# Fitting an antibody to an HMA domain

A small, polar protein surface poses a chemical problem: a binder must cover what little greasy area there is, while replacing the water it strips from charged groups and exposed backbone. The target here, an HMA domain-containing protein, offered such a site, with acidic side chains, a pair of cysteines and a phenylalanine spread over helices, loops and strands.

Target sequence: MSAQTDTPASVTTVYKVTGMSCGHCEGSVSGEISQIPGVTSVRAVASSGEVTVVSEAPLDDEAVRAAVDEAGFELAGKA

Starting antibody Fv: VH: EVQLVQSGAEVKKPGASVKVSCKASGFTSTFPNIHWVRQRPGQGLEWIGWIFFHDGGTMFDPKFQGKARITVDASISTAYLELSRLRSDDTAVYYCSRNLLAYWGQGTLVTVSS VL: AVVMTQTPLSLPVTLGQPASISCKSSQSLALDDDIQALNWFQQRPGQSPKRLIYLASRRDSGVPDRFSGSGSGTDFTLKISRVEAEDLGVYYCWQYLHLPFTFGQGTKLEIK

Structures and binding changes alike were computed, not measured, and reflected a model's judgment of each variant's interface. Numbering runs sequentially along each chain. Antibody residues are labelled heavy or light, and each design was built on and compared with the best so far, the incumbent.

## The rim and the heavy-chain loops

The first design combined heavy T28L and light L31E. Heavy Thr28 had hydrogen-bonded to target Glu70, and light Leu31 had rested against target Thr18, Ser48 and Gly49. The complex was predicted to form about as readily, so the incumbent stayed. Heavy Leu28 kept only the backbone bond and packed against Glu70, while light Glu31 bonded to Thr18 but left the other two. Gains and losses may have cancelled.

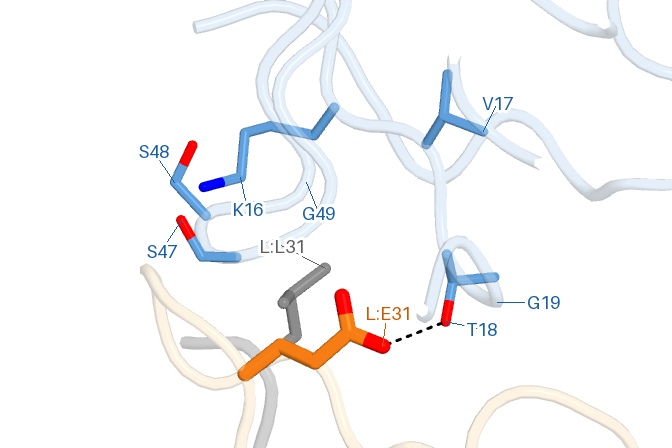
Light L31E near target Thr18, Ser48 and Gly49, with the old side chain gray, the new one orange and the target blue. These views use one predicted model apiece and draw its polar contacts as dashes; the text counts only contacts that most of the models share.

Next came heavy L100I and light L99E, replacing leucines that lay against target Gly19 and Phe73, and target Ser21, respectively. This design underperformed the incumbent in prediction. Heavy Ile100 traded Gly19 for target Glu74, light Glu99 bonded to Ser21, and heavy Ser29 lost its bond to target Glu32. New polar contacts perhaps could not repay the altered packing.

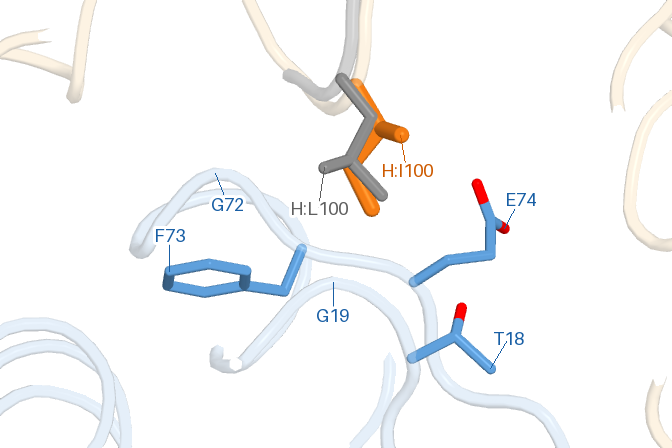
Heavy L100I beside target Gly19, Phe73 and Glu74.

Heavy G57D changed a CDR-H2 glycine that only grazed target His24. The model indicated a probable impairment. No reliable binding arrangement emerged, so contacts offered no explanation, though the loop may have needed glycine's backbone freedom.

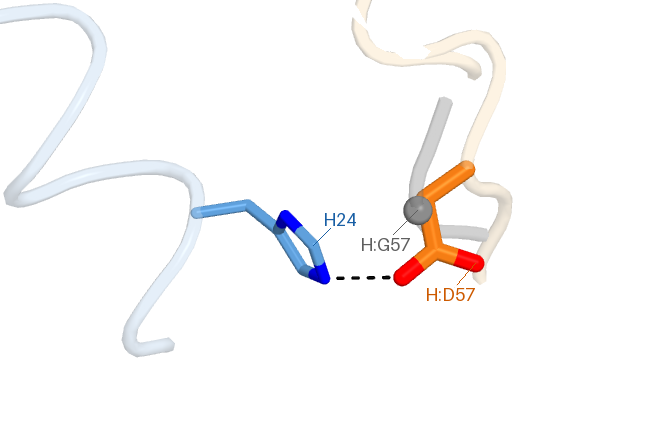
Heavy G57D near target His24.

Heavy F52Y was paired with light D32N. Heavy Phe52 had covered target Cys22, His24 and Cys25, and light Asp32 had formed a salt bridge with target Lys16. The complex was expected to form less readily, and could not be modelled with confidence. Either a hydroxyl against the cysteines or the missing charge could have been responsible.

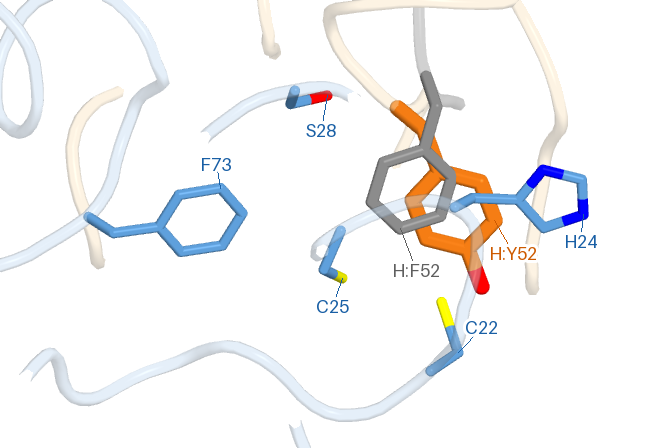
Heavy F52Y beside target Cys22, His24 and Cys25.

## The first loop of each chain

Light I35N and light A37E both lay in CDR-L1. Light Ile35 had packed against target Lys16 and Ala76, whereas light Ala37 had no consistent partner. The design was predicted to outperform the incumbent by a wide margin and replaced it. Light Asn35 settled against target Thr18, and light Glu37 hydrogen-bonded to the backbone of target Gly19. Satisfying that backbone plausibly outweighed some packing lost nearby, although neither mutation was tried alone.

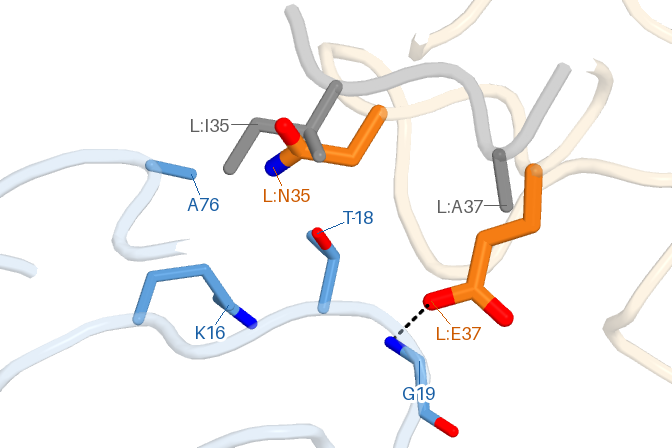
Light I35N and A37E with target Lys16, Thr18, Gly19 and Ala76.

Heavy T30G and light Q36N followed. Heavy Thr30 had just brushed target Glu32, and light Gln36 had made no lasting contact. The computed result was a probable improvement, and both mutations were carried forward. Neither new residue held on to the target, so contacts did not explain the gain.

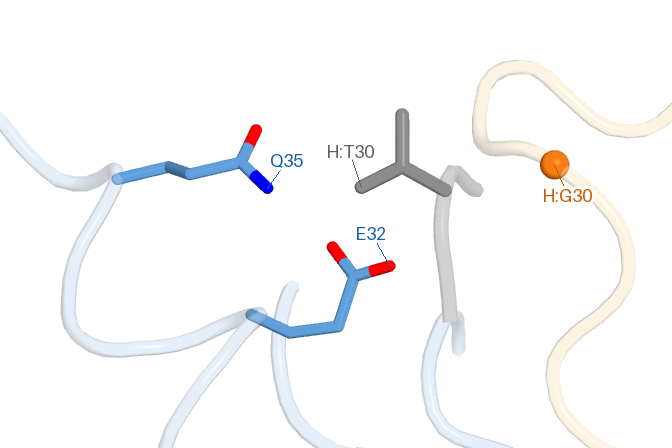
Heavy T30G near target Glu32 and Gln35.

## The centre of the site and its flanks

Heavy N33L came with heavy W50V. Heavy Asn33 had bonded to the backbone of target Ala71, and heavy Trp50 had covered target Cys25 and Phe73. The complex was predicted to form far less readily. Heavy Leu33 reached Phe73, but heavy Val50 lost touch with the target. Giving up both a hydrogen bond and a broad aromatic surface probably left the centre poorly fitted.

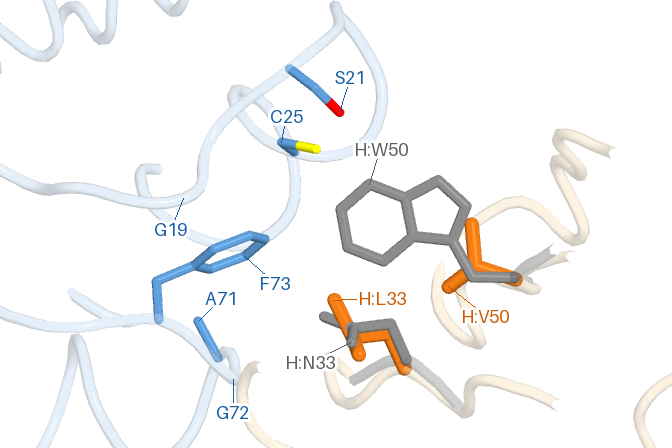
Heavy N33L and W50V with target Cys25, Ala71 and Phe73.

Light Y54F and light F101Y removed one hydroxyl and added another. Light Tyr54 had leaned on target Glu74, and light Phe101 on target Ser21. In the model, this design fell far short of the incumbent. Both rings kept their partners, and light Tyr101 gained a bond to Ser21, but heavy Asn99 lost one to target Asp69 and light Leu31 left target Thr18. A small shift in docking may have cost more than the new bond supplied.

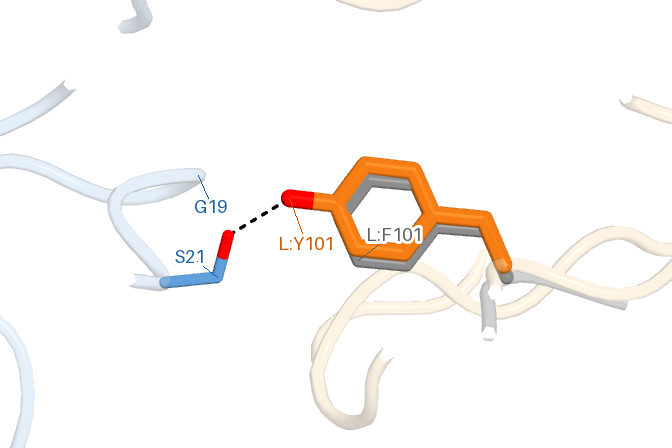
Light F101Y beside target Gly19 and Ser21.

Heavy R98Y was combined with light E37H. Heavy Arg98 had bonded to the backbone of target Glu70, while light Glu37 had touched target Thr18 and bonded to the Gly19 backbone. A large impairment was predicted. Heavy Tyr98 scarcely reached target Asp69, light His37 packed on Thr18 and Gly19 without bonding, and heavy Asn99 lost both its bonds to Asp69. Weakening polar anchors on both chains was the likely cause.

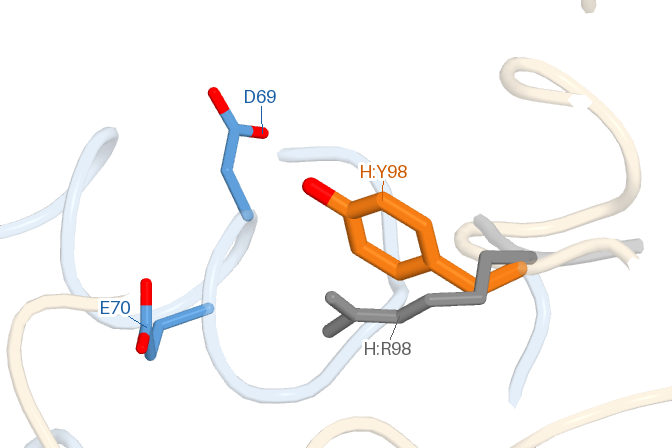
Heavy R98Y near target Asp69 and Glu70.

Heavy N33I changed only the asparagine that bonded to the target Ala71 backbone. The complex was expected to form much less readily. Like leucine before it, heavy Ile33 packed against target Phe73 but could not hydrogen-bond through its side chain. This single mutation suggested that extra hydrophobic contact was a poor substitute for the amide.

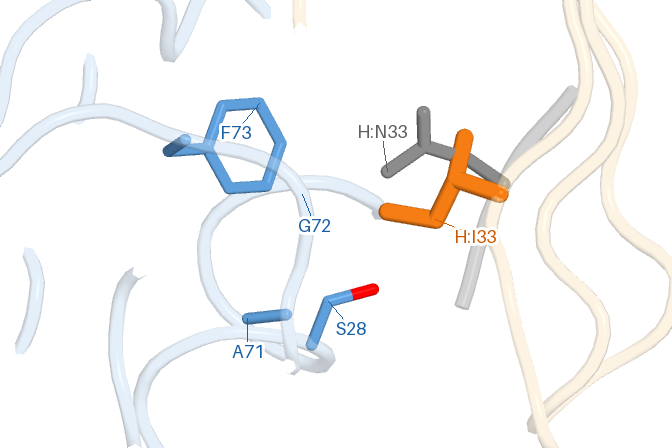
Heavy N33I among target Ser28, Ala71 and Phe73.

Heavy F52S and light R58D replaced the ring over target Cys22, His24 and Cys25 and an arginine that skimmed target Leu75 and Ala76. The design was predicted to underperform the incumbent badly, and yielded no trustworthy complex. Serine may have left the cysteines uncovered, or the added acid may have been repelled by this acidic target.

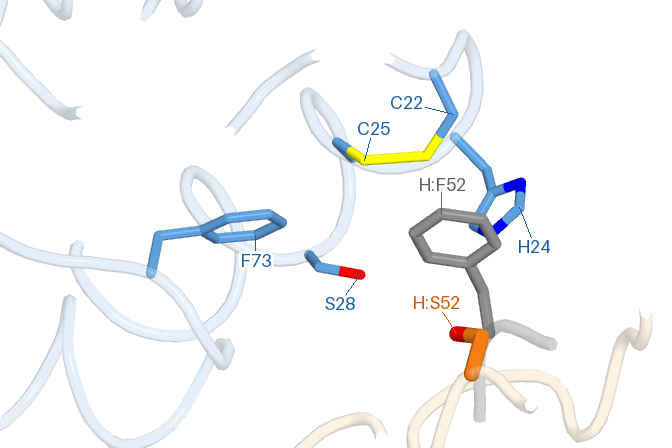
Heavy F52S beside target Cys22, His24 and Cys25.

Light D32T altered the salt-bridge partner of target Lys16. The calculation pointed to a severe impairment. Light Thr32 still touched the lysine but could not balance its charge, and a new bond from light Arg58 to the target Ala76 backbone did not compensate. Together with the earlier asparagine variant, this implied that the negative charge mattered.

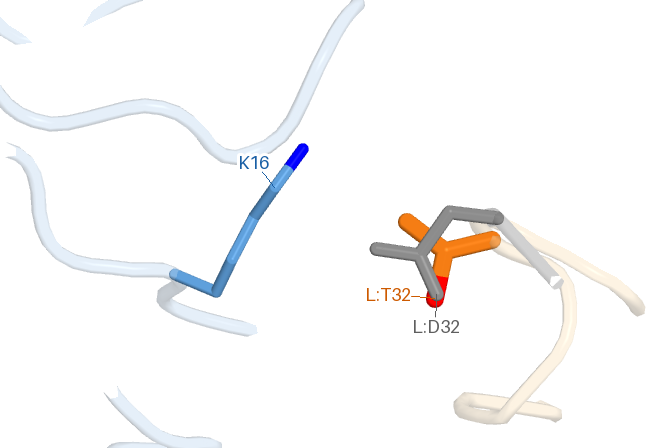
Light D32T beside target Lys16.

## The heavy chain along the helices

Heavy N33E and heavy H54D introduced two acids. Heavy Asn33 had bonded to the target Ala71 backbone, and heavy His54 had lain along target His24, Gly27 and Ser28, bonding to the serine. The complex was predicted to form far less readily, and its geometry was uncertain. Glutamate cannot normally donate a hydrogen bond to a backbone carbonyl, and aspartate lacks histidine's flat ring, so either might have been at fault.

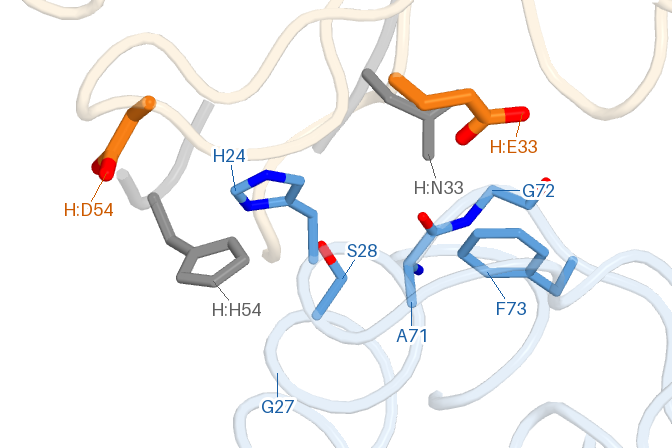
Heavy H54D and N33E laid onto the earlier design's pose, with target His24, Gly27, Ser28 and Ala71.

Heavy F53G removed a CDR-H2 ring that had no persistent target contact. The design was predicted to outperform the incumbent and took its place. Heavy Gly53 made no steady contact either. Any benefit was presumably indirect, perhaps letting the loop seat its neighbours more comfortably.

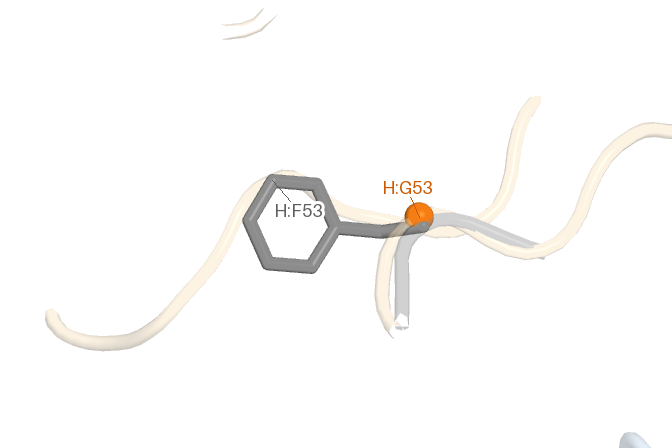
Heavy F53G, with no target residue close enough to be drawn.

Heavy D55Y replaced an aspartate that touched and hydrogen-bonded to target His24. The model indicated a large impairment. Heavy Tyr55 lay against target Gly27 instead, heavy His54 lost its packing on His24 and Gly27, and heavy Asn33 lost a bond to target Ser28. The bulky ring seemed to have displaced its neighbour as well as abandoning His24.

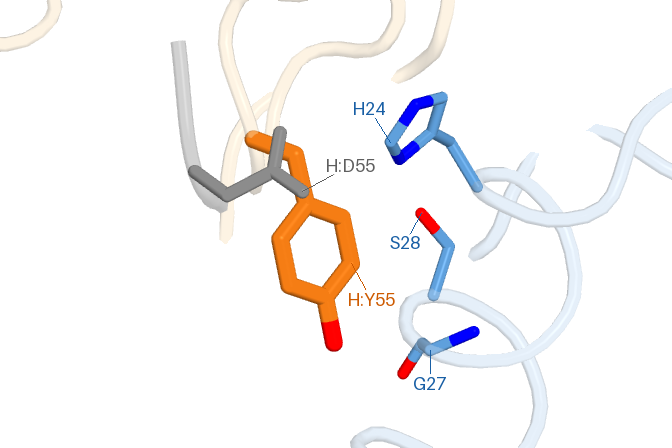
Heavy D55Y near target His24, Gly27 and Ser28.

Heavy N99L changed a CDR-H3 residue that bonded to both the side chain and backbone of target Asp69 and touched target Gly72. The complex was expected to form much less readily. Heavy Leu99 packed against Asp69, Gly72 and Phe73, and light Arg51 gained a salt bridge with target Glu74. Covering an aspartate without bonding to it probably outweighed those gains.

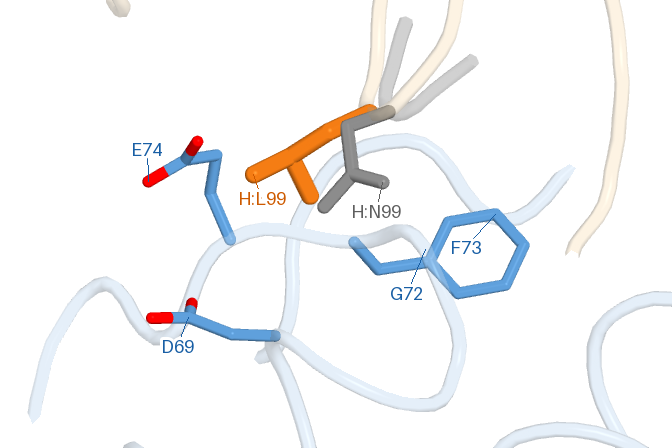
Heavy N99L among target Asp69, Gly72, Phe73 and Glu74.

## The whole interface

The best design carried heavy T30G and F53G with light I35N, Q36N and A37E. It was predicted to bind far better than the start, with a confidently modelled interface.

Its sequence: VH: EVQLVQSGAEVKKPGASVKVSCKASGFTSGFPNIHWVRQRPGQGLEWIGWIFGHDGGTMFDPKFQGKARITVDASISTAYLELSRLRSDDTAVYYCSRNLLAYWGQGTLVTVSS VL: AVVMTQTPLSLPVTLGQPASISCKSSQSLALDDDNNELNWFQQRPGQSPKRLIYLASRRDSGVPDRFSGSGSGTDFTLKISRVEAEDLGVYYCWQYLHLPFTFGQGTKLEIK

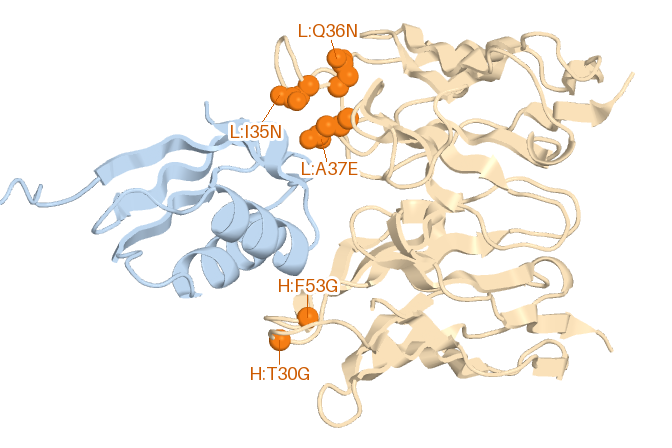
The final complex, with the target pale blue, the antibody pale orange and side chains that differ from the start shown as orange spheres.

The predictions favored precise polar partners, most clearly amides at heavy 33, facing target Ser28 and the Ala71 backbone, and at heavy 99, facing target Asp69. They also favored aspartates at light 32 for target Lys16 and at heavy 55 for target His24. Evidence from paired mutations supported light Asn35 and Glu37 at target Thr18 and Gly19, heavy Trp50 and Phe52 over the target's cysteines and Phe73, and heavy His54 along the adjoining helix. Glycine suited heavy 53 and 57, at the margin of the interface.

The predictions argued against trading hydrogen bonds or the Lys16 salt bridge for packing alone, adding bulk at heavy 55, and adding acids to CDR-H2. An extra contact was no guarantee of better predicted binding when an established polar partner was lost.